The target is odorant binding protein 13 from Harmonia axyridis.

Target sequence: MRYSLLFFLVMSSLSFCMADPKADWQKKRQKVQDTCQKNSKVDPKIVEDIKTNGQFHDPDKKVKDFFYCLEVYHEFIDLQGNLQLETVKKHLKAVGVSDEKINEVTKRCAIKDKVKDTSLMAVAYFQCYARHLPRDVLVI

Starting nanobody, numbered sequentially along its chain: QVQLQESGGGLVQPGGSLRLSCAASGDISSIFAVGWYRQSPGKQRELVATILRNGFTLHVYSVKGRFTISRENAKNAWYLQMNSLKPEDTGVYYCHADLESGPDSWGQGTQVTVSS

Predicted complex (target, then binder):
């Protein structure tokens, strides 16, 4: 009985040290969100609405700059707005999305007709991934 | 592991300029981003600017147009050019490295004082 209690307490301590990729992601994305809001000067009320609803139309320049910052910071796109597919797949796998779902979403959200506005490309990727993935794996 | 050493702080008059330098040693390839934070007396350390390994730069709004972050790959060095300095810019400036894995690295800080 005494040795069993001591063993249980040791195992509980080790459990607190185990990695939690979803919790790590939530911390990282909040840090990046705060940084990108300061950089873009996007209205905090608009950011809260996007977090709640996920859908929006006709994003203004500040909203586009905000999403560009988020996705470039995470290296999900390069500076020219090209999707970094391997980085995206690694992220989704790390946060628990199945390989089947990853392949489906990355194919469905492939954008073949790039536009010159790279910040609009960032918004387009977010909106597509938001339609097909749970909110807790997204950049916002 | 990465070690950071700041230099270039000092006393300057309002409207003056300073260039802060941050030299990195150790596992340079692990660095994801380098940034500058500042801490005024009685306040929390706050972000000023950062540059990512892909070249993307971020400046907080209060320093845009006055401060410029840059890097020199050949020297493993990063710079903060600070122009049009104001008394509000006074504080200890810290170089910060965000690593791909492991805890962040911080320099020891360099004092910047903007006063008549």
């Amino acid at each position: 009985m005494r040795y069993s209690l001591l063993f249980f307490l040791v195992m509980s301590s080790l459990s607190f040290c185990m990695a939690d990729p979803k919790a790590d992601w939530q911390k990282k994305r909040q840090k990046v969100q705060d940084t990108c809001q300061k950089n873009s000067k996007v209205d905090p009320k608009i950011v809260e609405d996007i977090k709640t609803n996920g859908q929006f139309h006709d994003p203004d320049k500040k909203v586009k700059d905000f999403f560009y910052c988020l996705e470039v910071y995470h290296e999900f796109i390069d500076l020219q707005g090209n999707l970094q597919l391997e980085t995206v797949k690694k992220h989704l796998k790390a946060v628990g999305v199945s390989d089947e779902k990853i392949n489906e979403v990355t194919k469905r959200c492939a954008i073949k007709d790039k536009v010159k506005d790279t910040s609009l490309m960032a918004v387009a990727y977010f909106q597509c991934y938001a339609r097909h993935l749970p909110r807790d794996v997204l950049v916002i | 592991q990465v070690q950071l050493q700041e230099s270039g702080g000092g006393l300057v008059q309002p409207g003056g300029s300073l260039r802060l330098s941050c030299a990195a040693s150790g596992d340079i390839s692990s660095i994801f981003a380098v940034g500058w934070y500042r801490q005024s007396p009685g306040k929390q350390r706050e972000l000023v600017a950062t540059i990512l390994r892909n070249g993307f730069t971020l400046h907080v709004y209060s320093v845009k147009g006055r401060f410029t972050i840059s890097r020199e790959n050949a020297k493993n060095a990063w710079y903060l050019q600070m122009n049009s300095l104001k008394p509000e810019d006074t504080g200890v400036y810290y170089c910060h490295a965000d690593l791909e894995s492991g805890p962040d690295s911080w320099g020891q800080g360099t004092q910047v004082t903007v006063s008549s």

All structures and binding outcomes here are computed predictions, not measurements.

## Design 1: Positions 52 and 56

With Leu52Ile and Phe56Tyr, the binder is predicted to outperform the starting design, our first reference. Both CDR2 positions keep their partners: Ile52 rests against target Tyr73, and Tyr56 against target Tyr68, Cys69, Val72 and Leu79. A ring plausibly suits that largely hydrophobic patch, but unchanged contacts don't explain the gain. Both substitutions carry forward.

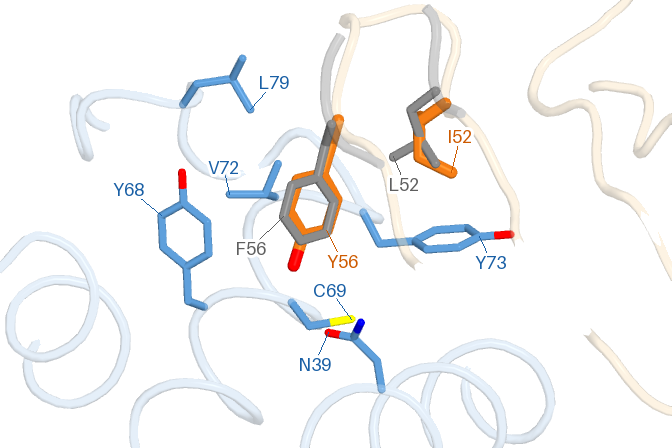
Phe56Tyr and Leu52Ile near target Tyr68, Val72 and Tyr73, with old side chains gray, new ones orange and target residues blue. In every panel, a dashed line is a polar contact in that particular model; a bond that most other predictions lack is treated as absent in the text.

## Design 2: Positions 32, 52 and 98

Phe32Met, Ile52Leu and Asp98Phe together probably improve predicted binding. In CDR3, position 98 trades its salt bridge with target Lys31 for contact with target Lys28, Val32 and Tyr73. In CDR1, Met32 meets target His74 instead of Tyr73, while the restored Leu52 adds target Val72.

Elsewhere, binder Ala33 reaches target Tyr73, and the backbones of binder Leu99 and Gly102 gain hydrogen bonds to target Lys28 and Asp24, respectively. The broader contact may outweigh the lost charge pair. This becomes the reference.

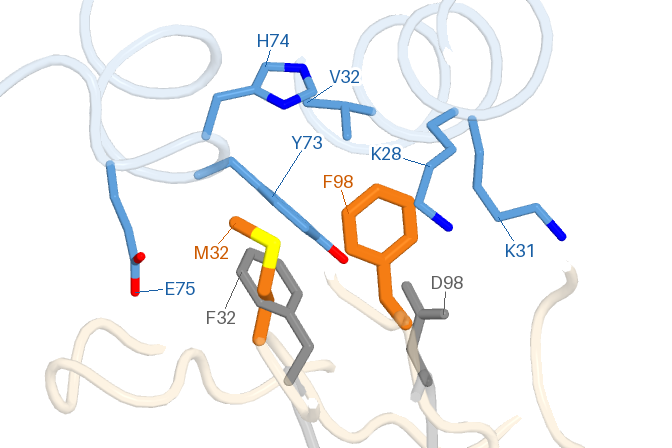
Asp98Phe and Phe32Met with target Lys28, Lys31, Tyr73 and His74.

## Design 3: Positions 33 and 52

Ala33Ser with Leu52Met is predicted to be a large setback. In CDR1, Ser33 adds a hydrogen bond to target Tyr73, and Met52 keeps leucine's partners, so the local contacts don't explain it. The cost may lie in CDR3, where Gly102 loses its backbone hydrogen bonds to target Asp24 and Lys28. We keep neither substitution.

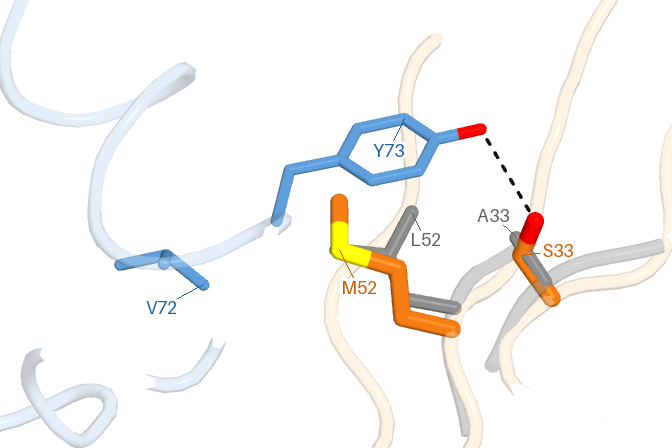
Leu52Met and Ala33Ser beside target Val72 and Tyr73.

## Design 4: Positions 32 and 98

With Met32Asn and Phe98Asp, the binder is expected to fall far short of the reference. It cannot be placed reliably, so we have no new contacts to read. Two short polar side chains may fail to replace methionine against target His74 and Glu75, and phenylalanine against target Lys28, Val32 and Tyr73. The reference stands.

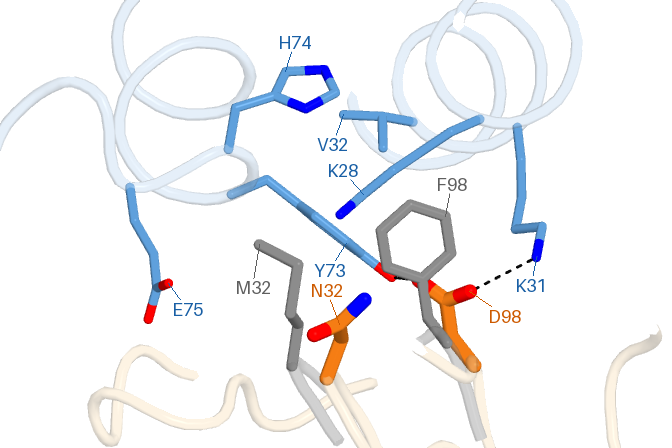
Phe98Asp and Met32Asn with target Lys28, Val32, Tyr73 and Glu75.

## Design 5: Position 58

Leu58Val probably improves modelled binding. The smaller CDR2 side chain leaves target Cys69 and Tyr73, stays against Asn39 and picks up Thr35. Meanwhile, binder Tyr56 gains a hydrogen bond to target Asn39. Perhaps valine lets the loop settle more comfortably against this helix. As the only substitution, it earns the credit and joins the reference.

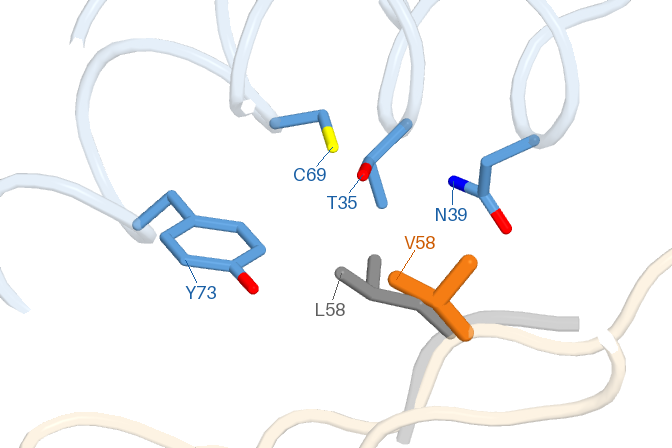
Leu58Val among target Thr35, Asn39, Cys69 and Tyr73.

## Design 6: Positions 56 and 101

Tyr56Gln with Ser101Thr is likely a major setback for predicted binding, and the binder's placement becomes uncertain. In the reference, Ser101 of CDR3 only grazes target Asp24 and Lys28, whereas binder Tyr56 covers the hydrophobic patch. That makes the lost ring the stronger suspect, though we cannot separate the two substitutions. Both are dropped.

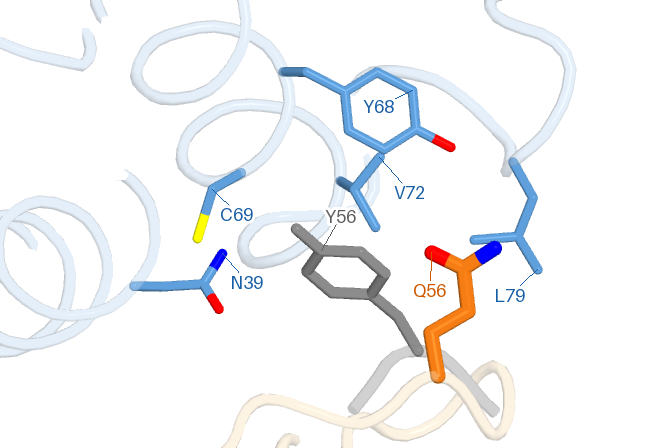
Tyr56Gln laid onto the earlier design's pose, near target Asn39, Tyr68, Val72 and Leu79.

## Design 7: Positions 32 and 56

Carrying Met32Tyr and Tyr56Leu, the binder is predicted to underperform the reference badly. Again, no dependable arrangement emerges. Leucine is hydrophobic, but it offers neither a flat face for the patch around target Val72 nor a hydroxyl for target Asn39. Position 32 could also contribute, and the reference stays.

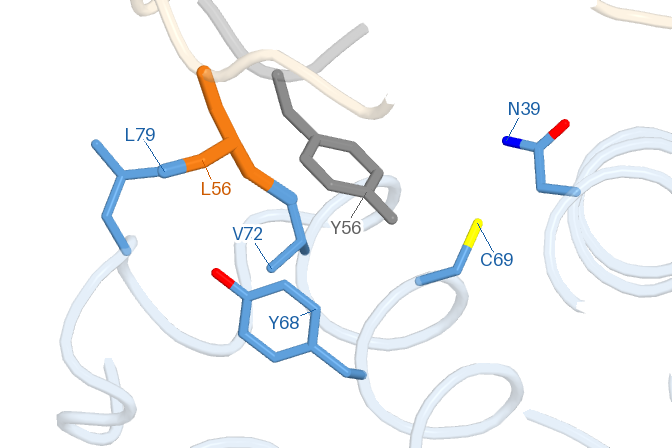
Tyr56Leu with target Asn39, Tyr68, Val72 and Leu79.

## Design 8: Positions 99 and 102

Leu99Pro and Gly102Arg probably impair computed binding severely. Both CDR3 positions previously made backbone hydrogen bonds to target Lys28, and position 102 also to target Asp24. Now neither holds a lasting contact. Proline restricts the backbone and glycine frees it, so this pair may deny the loop the shape it needs. Neither is kept.

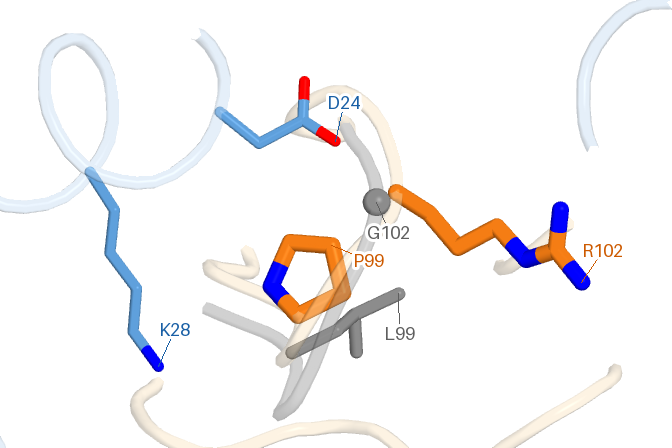
Gly102Arg and Leu99Pro with target Asp24 and Lys28.

## Design 9: Positions 52, 54 and 56

Combining Leu52Ala, Asn54Ser and Tyr56Ile is expected to be a large setback. Binder Ala52 loses target Tyr73, Ser54 only brushes target Glu75, and Ile56 meets target Val72 and Asp78, abandoning the rest of the ring's patch. The whole binder shifts, which suggests that these smaller CDR2 side chains no longer anchor it. We return to the reference.

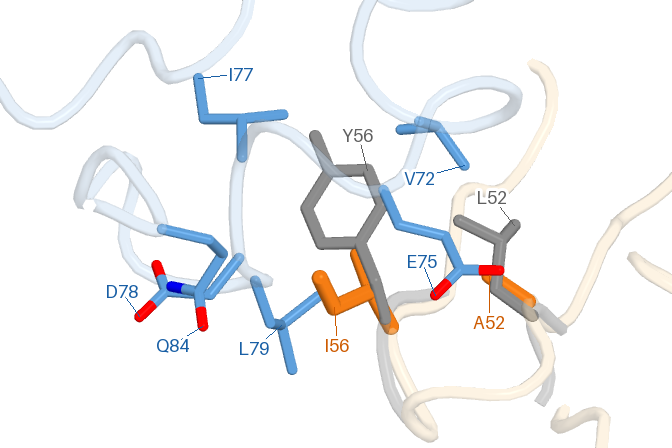
Tyr56Ile and Leu52Ala near target Val72, Asp78 and Leu79, with the old binder laid onto the new pose.

## Design 10: Positions 54, 101 and 102

With Asn54Asp, Ser101Val and Gly102Glu, the binder is predicted to underperform the reference. Asp54 leans more fully on target Leu79, while Val101 loses serine's faint contacts. Glu102 forms a salt bridge with target Lys31 and lies against Asp24 and Lys28, but glycine's backbone hydrogen bonds are gone. The new charge pair may not repay that loss. All three are discarded.

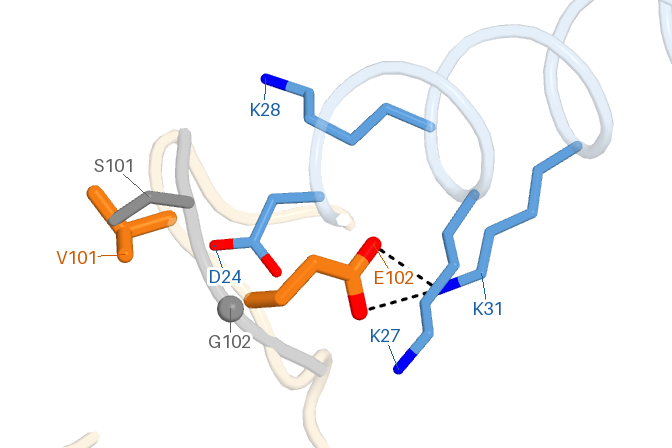
Gly102Glu and Ser101Val with target Asp24, Lys28 and Lys31.

## Design 11: Positions 32 and 98

Met32Tyr with Phe98Glu probably strengthens predicted binding. Binder Tyr32 leaves target His74, keeps Glu75, and both rests against Tyr73 and hydrogen-bonds to its backbone. Binder Glu98 replaces the ring's packing with a salt bridge to target Lys31 and a hydrogen bond to Tyr73.

Farther away, binder His59 and Lys64 gain hydrogen bonds to target Asn39 as binder Tyr56 loses its own, and binder Tyr61 pairs backbone to backbone with target Lys38. This polar network may more than repay the lost packing. The pair enters the reference, so Tyr32, discarded alongside Leu56, can work in other company.

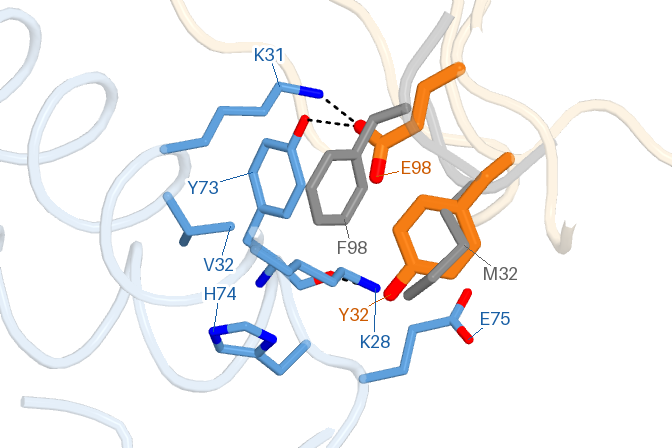
Phe98Glu and Met32Tyr with target Lys31, Tyr73 and Glu75.

## Design 12: Positions 32, 50 and 52

Tyr32Ala, Thr50Gly and Leu52Phe together are likely a severe setback for modelled binding. All three original residues touch target Tyr73, Thr50 only lightly, and the variant has no trustworthy placement. Stripping two side chains while enlarging a third may spoil the fit around that tyrosine. The reference is unchanged.

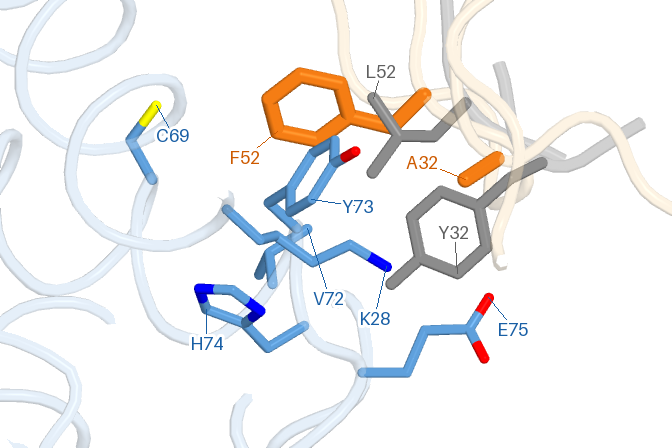
Tyr32Ala and Leu52Phe with target Val72, Tyr73 and Glu75.

## Design 13: Positions 59 and 98

With His59Leu and Glu98Val, the binder is expected to trail the reference by a wide margin. In CDR2, Leu59 preserves the backbone hydrogen bond to target Asn39. Val98, short and nonpolar, loses both glutamate's salt bridge to target Lys31 and its hydrogen bond to Tyr73, making it the likelier cause. Binder Asn54 also loses its bond to target Val72. We keep neither substitution.

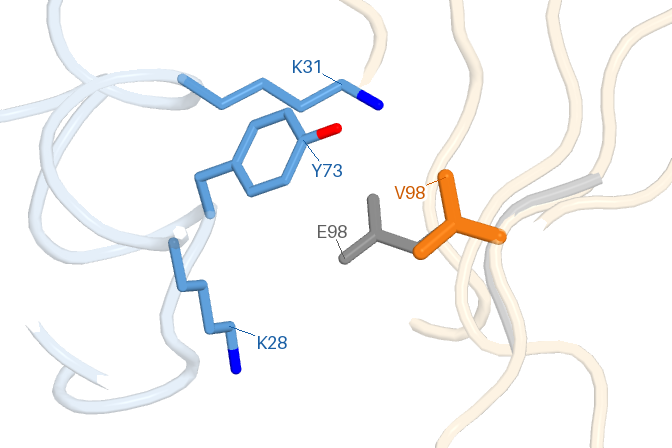
Glu98Val with target Lys28, Lys31 and Tyr73.

## Design 14: Positions 32 and 56

Tyr32Lys and Tyr56His probably weaken predicted binding greatly, and where the binder sits is unclear. Two tyrosines go at once, one from target Tyr73 and Glu75, the other from the hydrophobic patch. A flexible cation and a smaller, more polar ring may be poor replacements for those broad surfaces. Both are set aside.

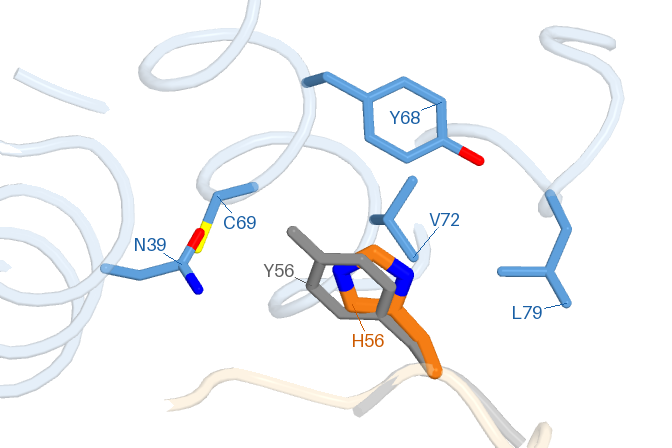
Tyr56His laid onto the earlier design's pose, near target Tyr68, Val72 and Leu79.

## Design 15: Position 54

Asn54Asp alone is predicted to be a setback. The binder's asparagine hydrogen-bonds to the backbone of target Val72. Aspartate has a similar shape but cannot donate that bond, and it puts a negative charge near target Glu75. Both effects plausibly hurt, so Asn54 stays.

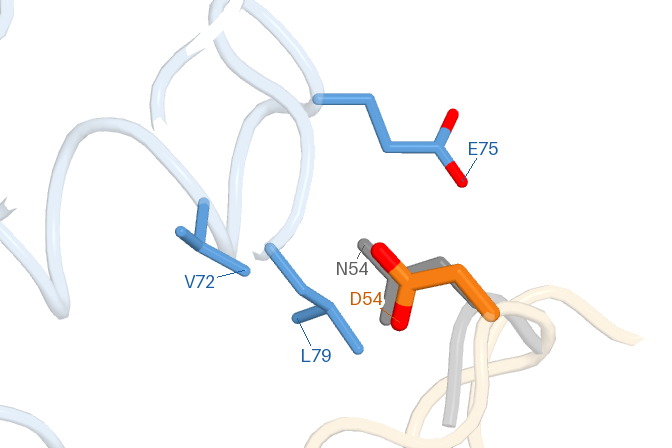
Asn54Asp beside target Val72, Glu75 and Leu79.

## Design 16: Positions 50, 52 and 56

With Thr50Ser, Leu52Ile and Tyr56His, the binder is computed to underperform the reference. Ser50 and Ile52 meet target Tyr73 much as their predecessors do. His56 retains target Tyr68, Val72 and Leu79 but loses Cys69, hinting that the smaller ring covers the patch less well. None carries forward.

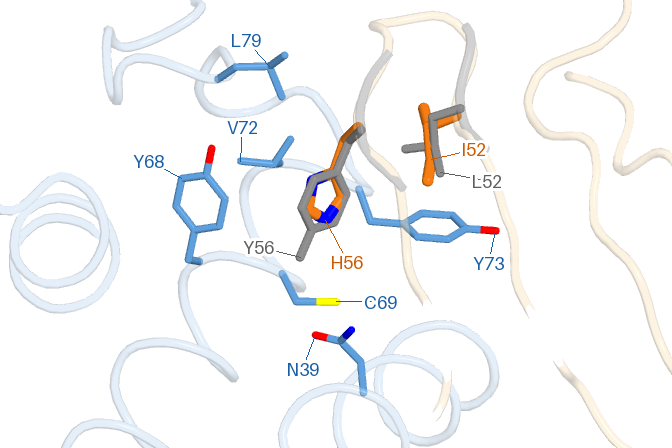
Tyr56His and Leu52Ile with target Tyr68, Cys69, Val72 and Tyr73.

## What this target wants

The overall best is design 11, predicted to bind far better than the start, with a confidently modelled interface. It carries Phe32Tyr, Phe56Tyr, Leu58Val and Asp98Glu.

Final sequence: QVQLQESGGGLVQPGGSLRLSCAASGDISSIYAVGWYRQSPGKQRELVATILRNGYTVHVYSVKGRFTISRENAKNAWYLQMNSLKPEDTGVYYCHAELESGPDSWGQGTQVTVSS

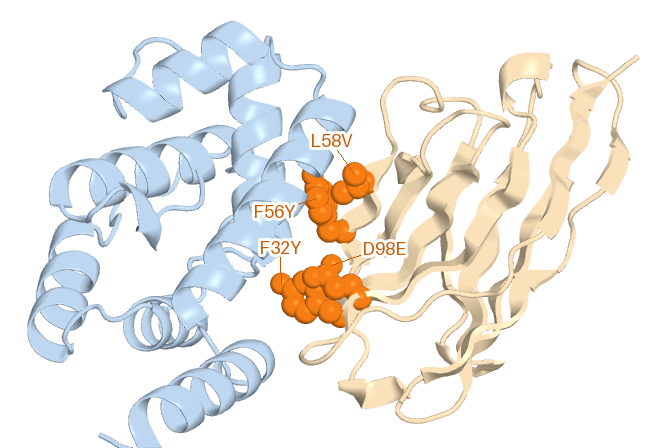
The final complex, with the target pale blue, the binder pale orange and side chains that differ from the start as orange spheres.

The predictions favor a binder that surrounds target Tyr73, with tyrosine at 32, leucine at 52 and a glutamate at 98 that also pairs with target Lys31. They favor a large aromatic ring at 56 over target Tyr68, Cys69, Val72 and Leu79, and a compact valine at 58. Binder Asn54 supplies a neutral hydrogen-bond donor for target Val72, and Arg53 a positive partner for target Glu75. Binder His59, Tyr61 and Lys64 add hydrogen bonds at target Lys38 and Asn39.

They disfavor aspartate at 54, smaller or nonaromatic replacements at 56, valine at 98, and substitutions that cost CDR3 its backbone hydrogen bonds. Only the preferences at 54 and 58 rest on single substitutions; the others are inferred from combinations and modelled contacts.